The target was an anti-sigma factor antagonist from a Spirochaetota bacterium, possibly a single domain of it. The site was a largely hydrophobic face formed by several helices and bordered by loops, and the binder was a 93-residue helical miniprotein. All structures and outcomes here were computed, with effects on binding inferred from models of the complex and never measured.

Target sequence: MIYSFEKTQQGYLLKIEGDLDLYSSYNVKEDVKNAYVSNPDNVIIDLSGLNYIDSAGIAFLIDIKKSVSQHGKTCVVQNIPADILRMFRSIRVDTILQIK

Starting binder: SSGRVKSVAEILERNISEIIKLTGRPKSEIKRMVRRLSKKIGMPPEFAASVIKNYYTIRSIEDPELREELKENFGEFLEEEEEELEEVEEELN

The predicted pose of the binder on its target:
């Protein structure tokens, strides 16, 4: 799993490639938490490179969206691969993440 | 394999294999757990298998601080699913 977390003019951009599961989501959360707490801002999560996600990866996305909202910012999830988006819709995660 | 989206069947088999490794239980028992949980929570089998796999993974972690951090992240979203899994385990024993 490869990721980047960068500050831009529109806020943070979190790009994730590969598998998002129990251990990989924990590693991303630790890095994001360290940077985000000192300087909260909007977050864009780009999933264009995602190959696999499980229940822990989904919980991670929901937790980030919740945390960003609690700081008065917005979190947008983008570029979800079609097969993964289909799974999200089948378990109603698309509603929770506010994906159109 | 790496760099492509995995199929539902591949996801299910991967999760079942991990659960067998974590628990030492027969594949037939794990398949029953998956089917029972899938019905109880109203989710596809590949999602139910993922819940079971992560449940046992977390409980196998020896570091109590890491275990609690991962359990907290997992449990806030999936608390009801965990409760249903515990019922399924009791029913199969």
């Amino acid at each position: 799993m490869i990721y980047s977390f960068e500050k831009t003019q529109q806020g943070y951009l979190l790009k994730i490639e590969g598998d998002l599961d129990l251990y990989s989501s924990y590693n991303v959360k630790e890095d994001v938490k360290n940077a985000y707490v000192s300087n909260p801002d909007n977050v864009i999560i780009d999933l264009s490179g995602l190959n696999y996600i499980d229940s822990a990866g989904i919980a991670f996305l929901i937790d980030i969206k919740k945390s960003v909202s609690q700081h008065g910012k917005t979190c947008v999830v983008q570029n979800i691969p079609a097969d993964i988006l289909r799974m999200f819709r089948s378990i109603r995660v698309d509603t929770i993440l506010q994906i159109k | 394999s790496s760099g492509r989206v995995k199929s539902v069947a591949e996801i299910l088999e991967r999760n079942i294999s991990e659960i067998i490794k974590l628990t030492g239980r027969p594949k037939s028992e794990i398949k029953r757990m998956v089917r029972r949980l899938s019905k109880k929570i109203g989710m596809p089998p590949e999602f139910a298998a993922s819940v079971i796999k992560n449940y046992y993974t977390i409980r196998s972690i020896e570091d109590p601080e890491l275990r609690e951090e991962l359990k907290e992240n997992f449990g806030e979203f999936l608390e009801e699913e965990e409760e249903e899994l515990e019922e399924v385990e009791e029913e199969l024993n």

The first candidate had aspartate in place of binder Asn54, which hydrogen-bonded to the target's Asp54 and Ser55. Predicted affinity declined from that of the starting binder, which remained the working design. The aspartate bonded to target Ser55 and the Ala56 backbone, but sat near the like charge of target Asp54, and binder Phe74 lost contact with Ala56. In this setting, those costs may have outweighed the new bond.

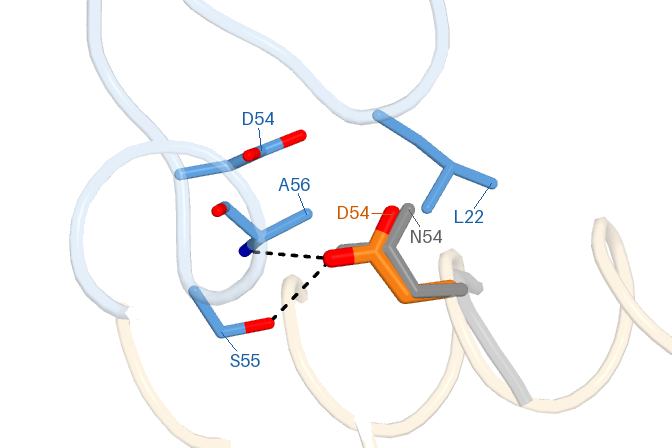
Aspartate in place of binder Asn54 near target Asp54, Ser55 and Ala56, with the old side chain gray, the new one orange and target residues blue. Only one of the repeated predictions is pictured each time, with dashes for its possible hydrogen bonds; some don't hold up in repeat predictions, and the text doesn't count them.

Next came tyrosine in place of Leu66, which packed against target Tyr26 from the binder's fourth helix. With this substitution, binding was presumably enhanced, and it entered the working design. The ring reached both Tyr23 and Tyr26 of the target, probably covering this aromatic patch more fully than leucine could.

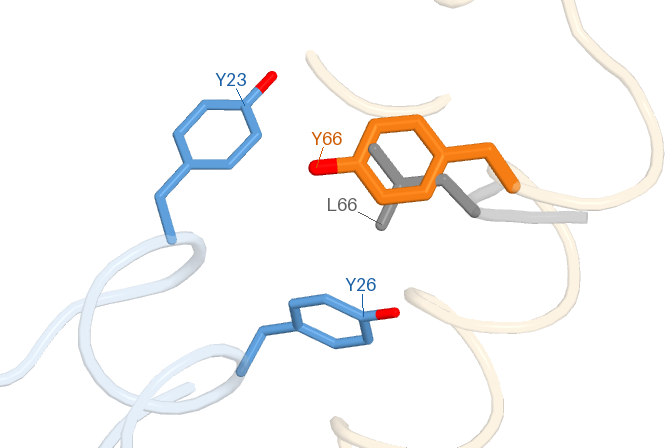
Tyrosine in place of binder Leu66, beside target Tyr23 and Tyr26.

Valine in place of Lys53, in the third helix, altered the binder's salt-bridge partner for target Asp54. The modelled interaction was badly undermined. Short and uncharged, valine made no lasting contact, and likely left the target's carboxylate without a countercharge.

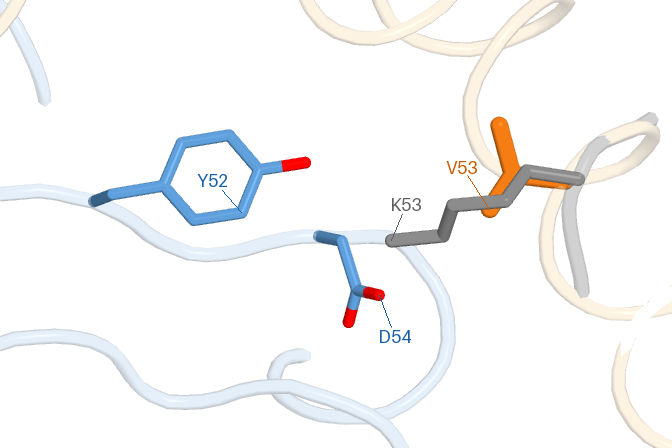
Valine in place of binder Lys53, with target Tyr52 and Asp54.

Glycine was tried in place of Asn15, a first-helix residue that only grazed target Tyr52. Predicted affinity fell. Glycine had no steady contact, and although a few contacts appeared elsewhere, binder Lys6 lost its bonds to target Asp19 and Asn51. Glycine's flexibility may have loosened the helix and the loop before it.

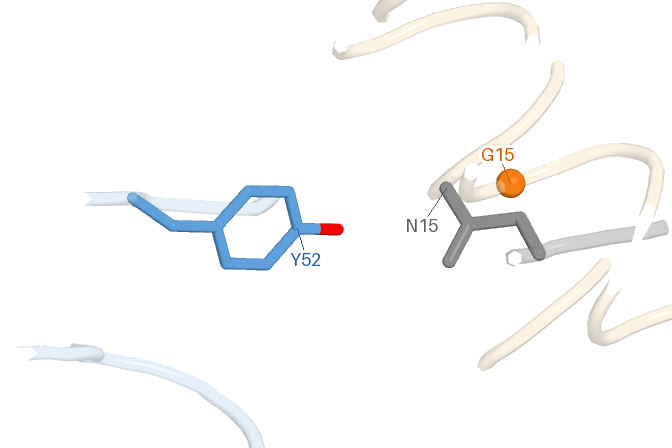
Glycine in place of binder Asn15, near target Tyr52.

Another candidate combined phenylalanine in place of Asn15 with phenylalanine in place of Leu78, which lay against target Ser55 and Ala56 from the fifth helix. With both applied, binding was presumably reduced. Binder Phe15 met target Tyr52 and Phe78 met Ser55 and Ala59, while binder Phe77 traded Ile58 for Asp63 and Lys66. Extra bulk may have displaced good packing, though neither substitution was tested alone.

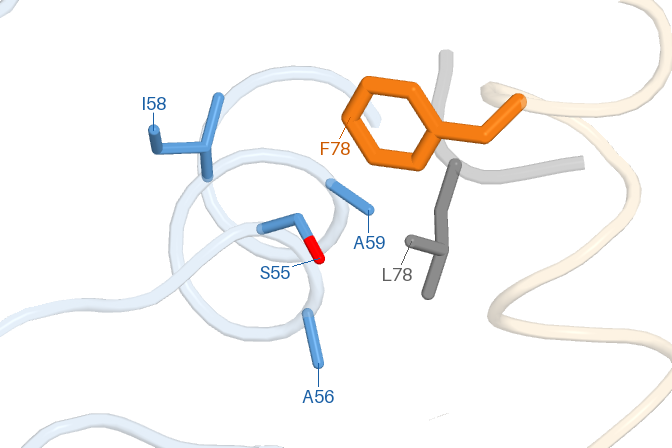
Phenylalanine in place of binder Leu78, among target Ser55, Ala56, Ile58 and Ala59.

Phenylalanine in place of Glu69 was paired with methionine in place of Phe74. The binder's glutamate had hydrogen-bonded to and rested on target Tyr26, and its Phe74 had touched Leu22 and Ala56. Once the pair was made, the computed interaction weakened sharply. Both new residues kept the packing partners, but the hydrogen bond was gone. Losing that bond, the rigid ring at 74, or both could have been responsible.

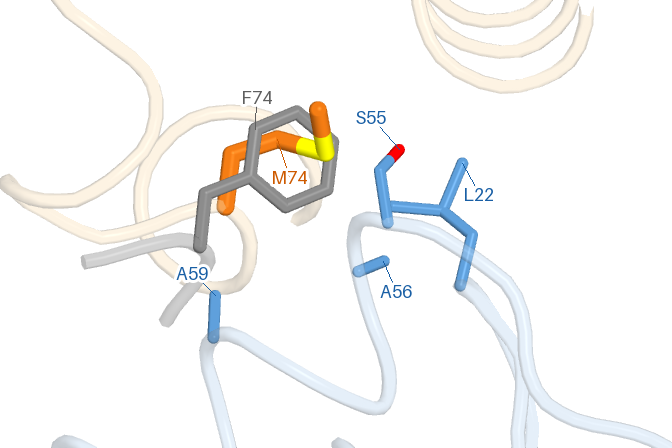
Methionine in place of binder Phe74, with target Leu22, Ser55, Ala56 and Ala59.

Tryptophan in place of Phe74 put a larger ring at that same contact with target Leu22 and Ala56. Predicted affinity dropped. The indole kept Leu22 but left Ala56 for target Ser25, Lys29 and Phe60, while binder Lys6 lost Asp19 and Asn51 and binder Phe77 lost Ile58. The ring seemed to fit only by shifting the binder.

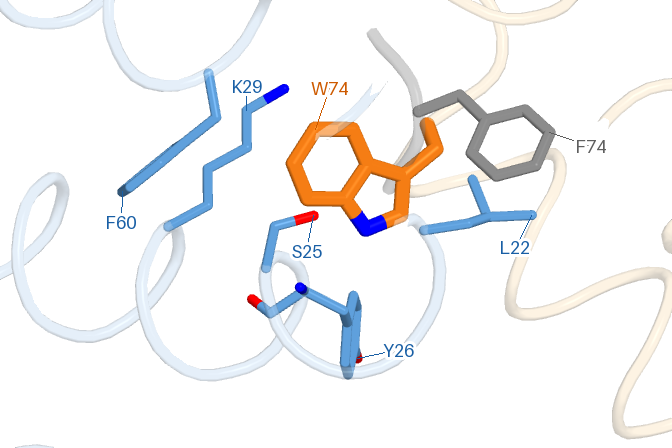
Tryptophan in place of binder Phe74 near target Leu22, Ser25, Lys29 and Phe60, with the old binder laid onto the new pose.

Lysine in place of Val5, which packed against target Pro81 and Ile84 from the binder's N-terminal loop, came with leucine in place of Glu69, the hydrogen-bond partner of target Tyr26. With these applied, binding was presumably weaker. Lysine merely brushed target Asp83, and leucine touched Tyr26 without bonding to it. Binder Lys6 also lost its backbone bond to Asn51, and Arg14 its salt bridge to Asp19. Either substitution could have been costly.

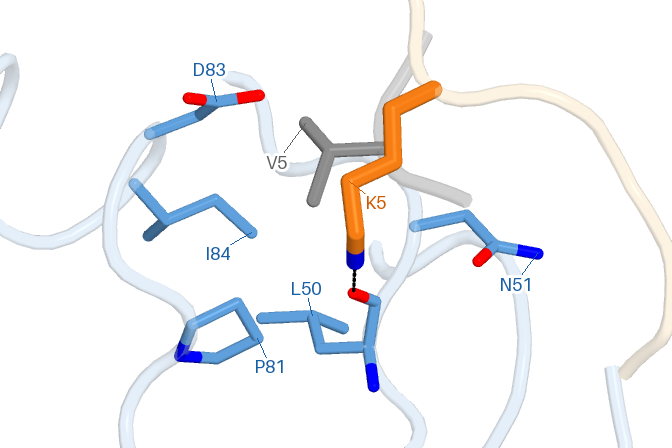
Lysine in place of binder Val5, near target Pro81, Asp83 and Ile84.

Isoleucine in place of Leu70 reshaped a fourth-helix side chain lying on target Leu22 and Tyr26. The modelled interaction was weakened. Isoleucine kept both partners and added target Tyr23, so the contacts did not explain the result; its branched shape may suit the helix less well.

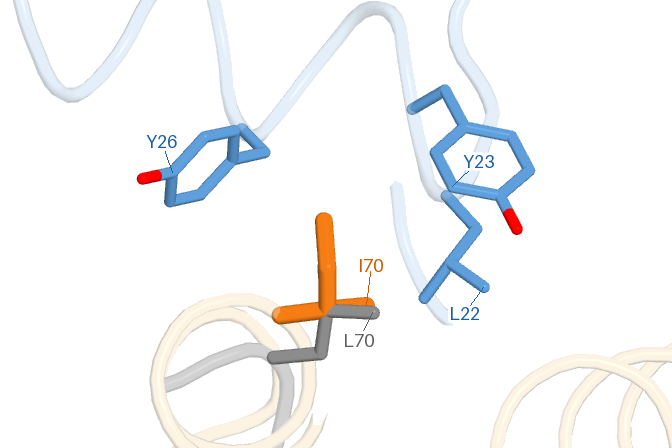
Isoleucine in place of binder Leu70, against target Leu22, Tyr23 and Tyr26.

Threonine in place of Tyr66 revisited the binder position spanning target Tyr23 and Tyr26. Predicted affinity declined. Threonine held neither ring, although binder Ile61 picked up Tyr23. Together with the leucine result, this suggested that the position rewards reach and aromatic surface.

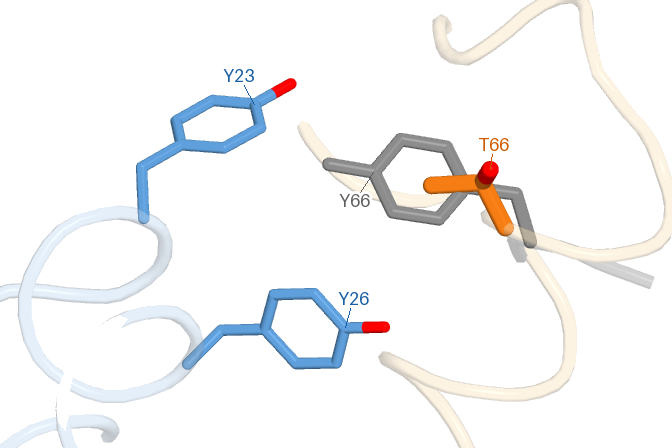
Threonine in place of binder Tyr66, with target Tyr23 and Tyr26.

Threonine was then put in place of Phe74, the binder's ring against target Leu22 and Ala56. With it applied, binding was presumably much reduced. The complex could not be modelled with confidence, so new contacts were unknown. A small polar residue plausibly underfilled a space that tryptophan had overfilled.

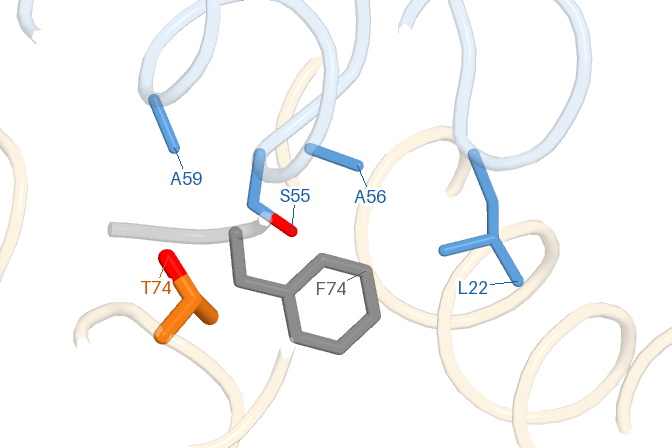
Threonine in place of binder Phe74 near target Leu22 and Ala56, with the variant laid onto the earlier design's pose.

Glutamine in place of Val5 changed the binder's contact with target Pro81 and Ile84, this time on its own. The computed interaction was severely undermined, and no reliable binding pose emerged. A long polar side chain, like the earlier lysine, was probably a poor match for this nonpolar spot.

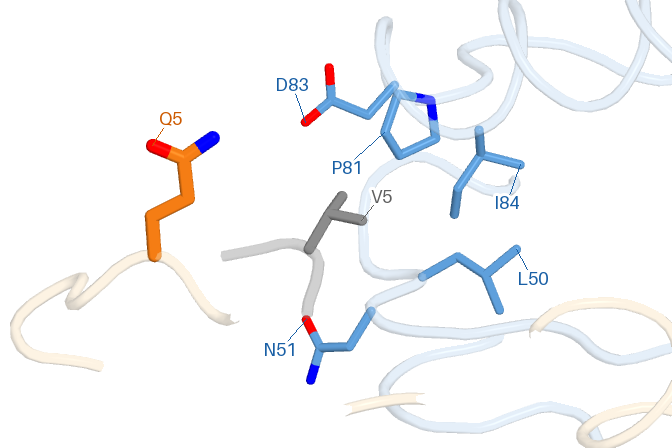
Glutamine in place of binder Val5 near target Pro81 and Ile84, with the variant laid onto the earlier design's pose.

Leucine in place of Lys6 was combined with aspartate in place of Asn54. The binder's lysine had a salt bridge to target Asp19 and a backbone bond to Asn51, and its asparagine bonded to target Asp54 and Ser55. Predicted affinity improved, and both substitutions joined the working design. Leucine gave up the salt bridge but kept the backbone bond and packed against target Tyr52. The aspartate again bonded to Ser55 and Ala56 beside a like charge, and binder Glu46 and Lys53 gained packing on target Met87 and Asp54, respectively. Aspartate alone had lost ground earlier, which pointed toward the leucine, but that background differed and leucine was never tested alone.

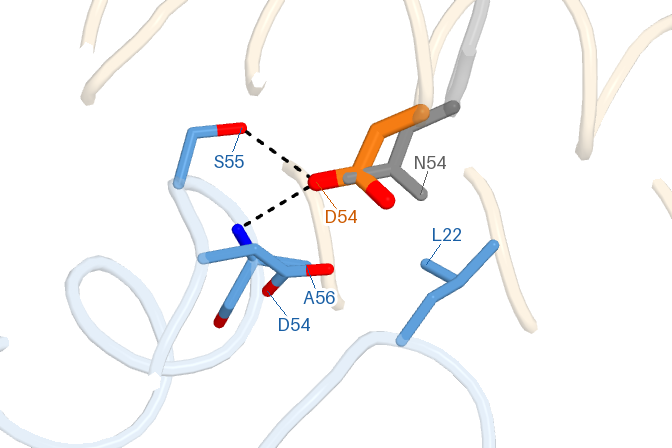
Aspartate in place of binder Asn54, with target Leu22, Asp54, Ser55 and Ala56.

Proline in place of Val5 returned to the loop position facing target Pro81 and Ile84. With proline there, binding was presumably enhanced, and the working design took it on. It touched only Pro81, but binder Val8 gained packing and a backbone hydrogen bond with target Asp83, and Asn15 settled against Tyr52. Compact and nonpolar like valine, proline may also have stiffened the loop in a useful shape.

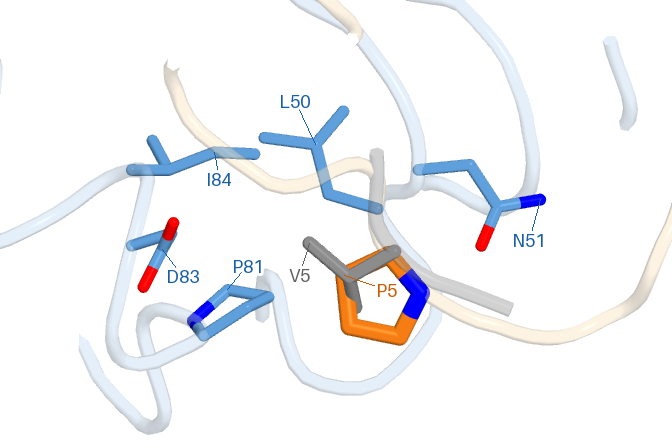
Proline in place of binder Val5, near target Pro81, Asp83 and Ile84.

Arginine in place of Lys27 altered a second-helix residue with no persistent target contact. The modelled interaction was essentially preserved, and the working design kept lysine. Arginine also stayed clear of the target, and although binder Asp54 gained a bond to the Ser55 backbone, a conservative swap this far out apparently mattered little.

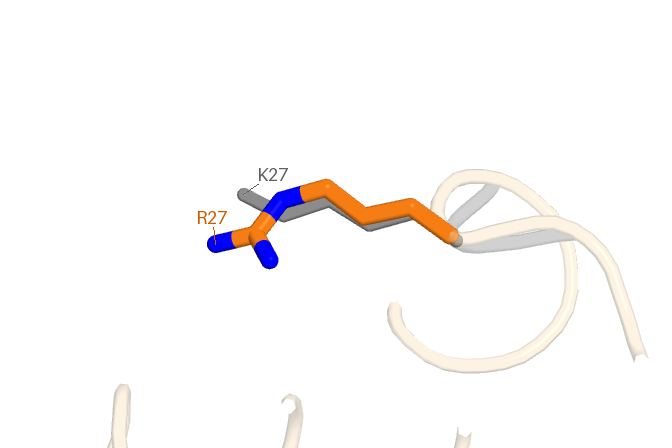
Arginine in place of binder Lys27, with no target residue close enough to be drawn.

Threonine in place of Ile11 changed a first-helix residue resting on target Tyr52. Predicted affinity fell steeply. Threonine still touched Tyr52, but across the interface binder Tyr66 and Leu70 both lost target Tyr23. The smaller, more polar side chain may have let the whole binder shift.

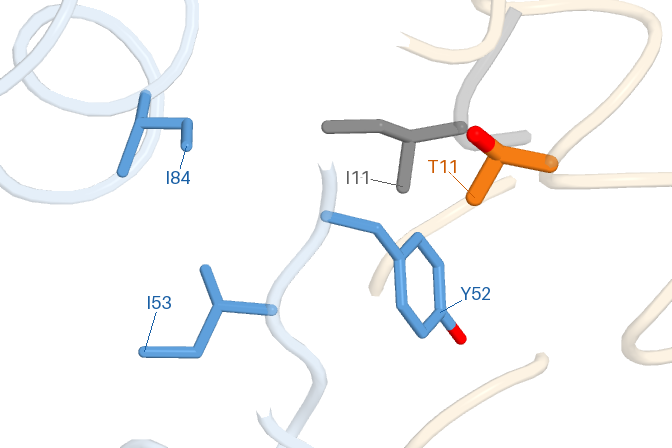
Threonine in place of binder Ile11, with target Tyr52, Ile53 and Ile84.

Proline was tried in place of binder Asp54, which hydrogen-bonded to target Ser55 and Ala56 close to the target's own Asp54. With it applied, binding was presumably far weaker. No trustworthy pose was found. Proline cannot make the side-chain bonds of asparagine or aspartate, and it probably distorted the third helix too.

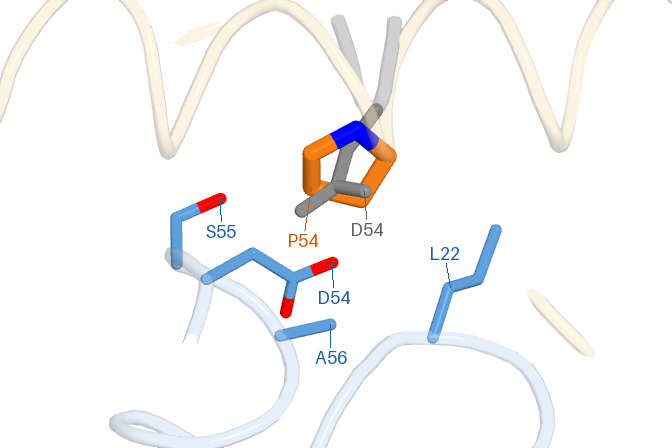
Proline in place of binder Asp54 near target Asp54, Ser55 and Ala56, with the variant laid onto the earlier design's pose.

The best design overall carried Pro5, Leu6, Asp54 and Tyr66. It was predicted to bind far better than the starting binder, with a confidently modelled interface.

Final binder: SSGRPLSVAEILERNISEIIKLTGRPKSEIKRMVRRLSKKIGMPPEFAASVIKDYYTIRSIEDPEYREELKENFGEFLEEEEEELEEVEEELN

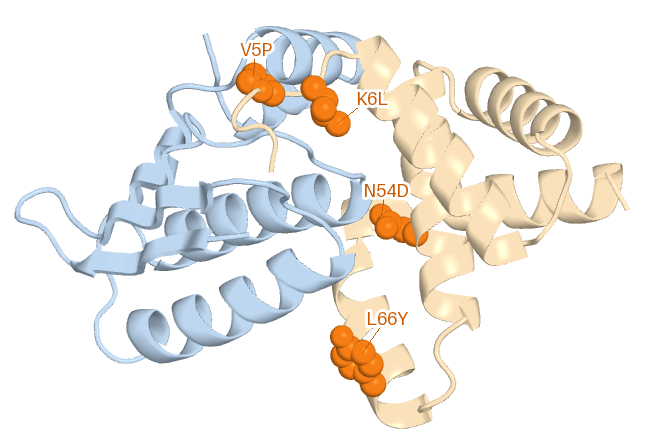
The final complex, with the target pale blue, the binder pale orange and side chains that differ from the start as orange spheres.

For this target, the predictions favored well-fitted nonpolar packing around a polar center. Target Leu22, Tyr23 and Tyr26 were best served by tyrosine at binder position 66 and leucine at 70, with Glu69 hydrogen-bonding to Tyr26. Phenylalanine was preferred at binder position 74, against target Ala56. Binder Phe47 and Phe77 covered the surface around target Ile58, though neither was varied. At the center, the models favored binder Lys53 opposite target Asp54 and a hydrogen-bonding residue at binder position 54, where aspartate came out ahead only alongside Leu6. Near target Pro81 and Tyr52, they favored proline at binder position 5, the backbone bond from Leu6 to target Asn51, and isoleucine at 11.

The predictions argued against threonine at binder positions 11, 66 or 74, long polar residues at 5, glycine at 15, valine at 53 and proline at 54. Touching more target residues was no guarantee of better predicted binding, as tryptophan at 74 and isoleucine at 70 showed.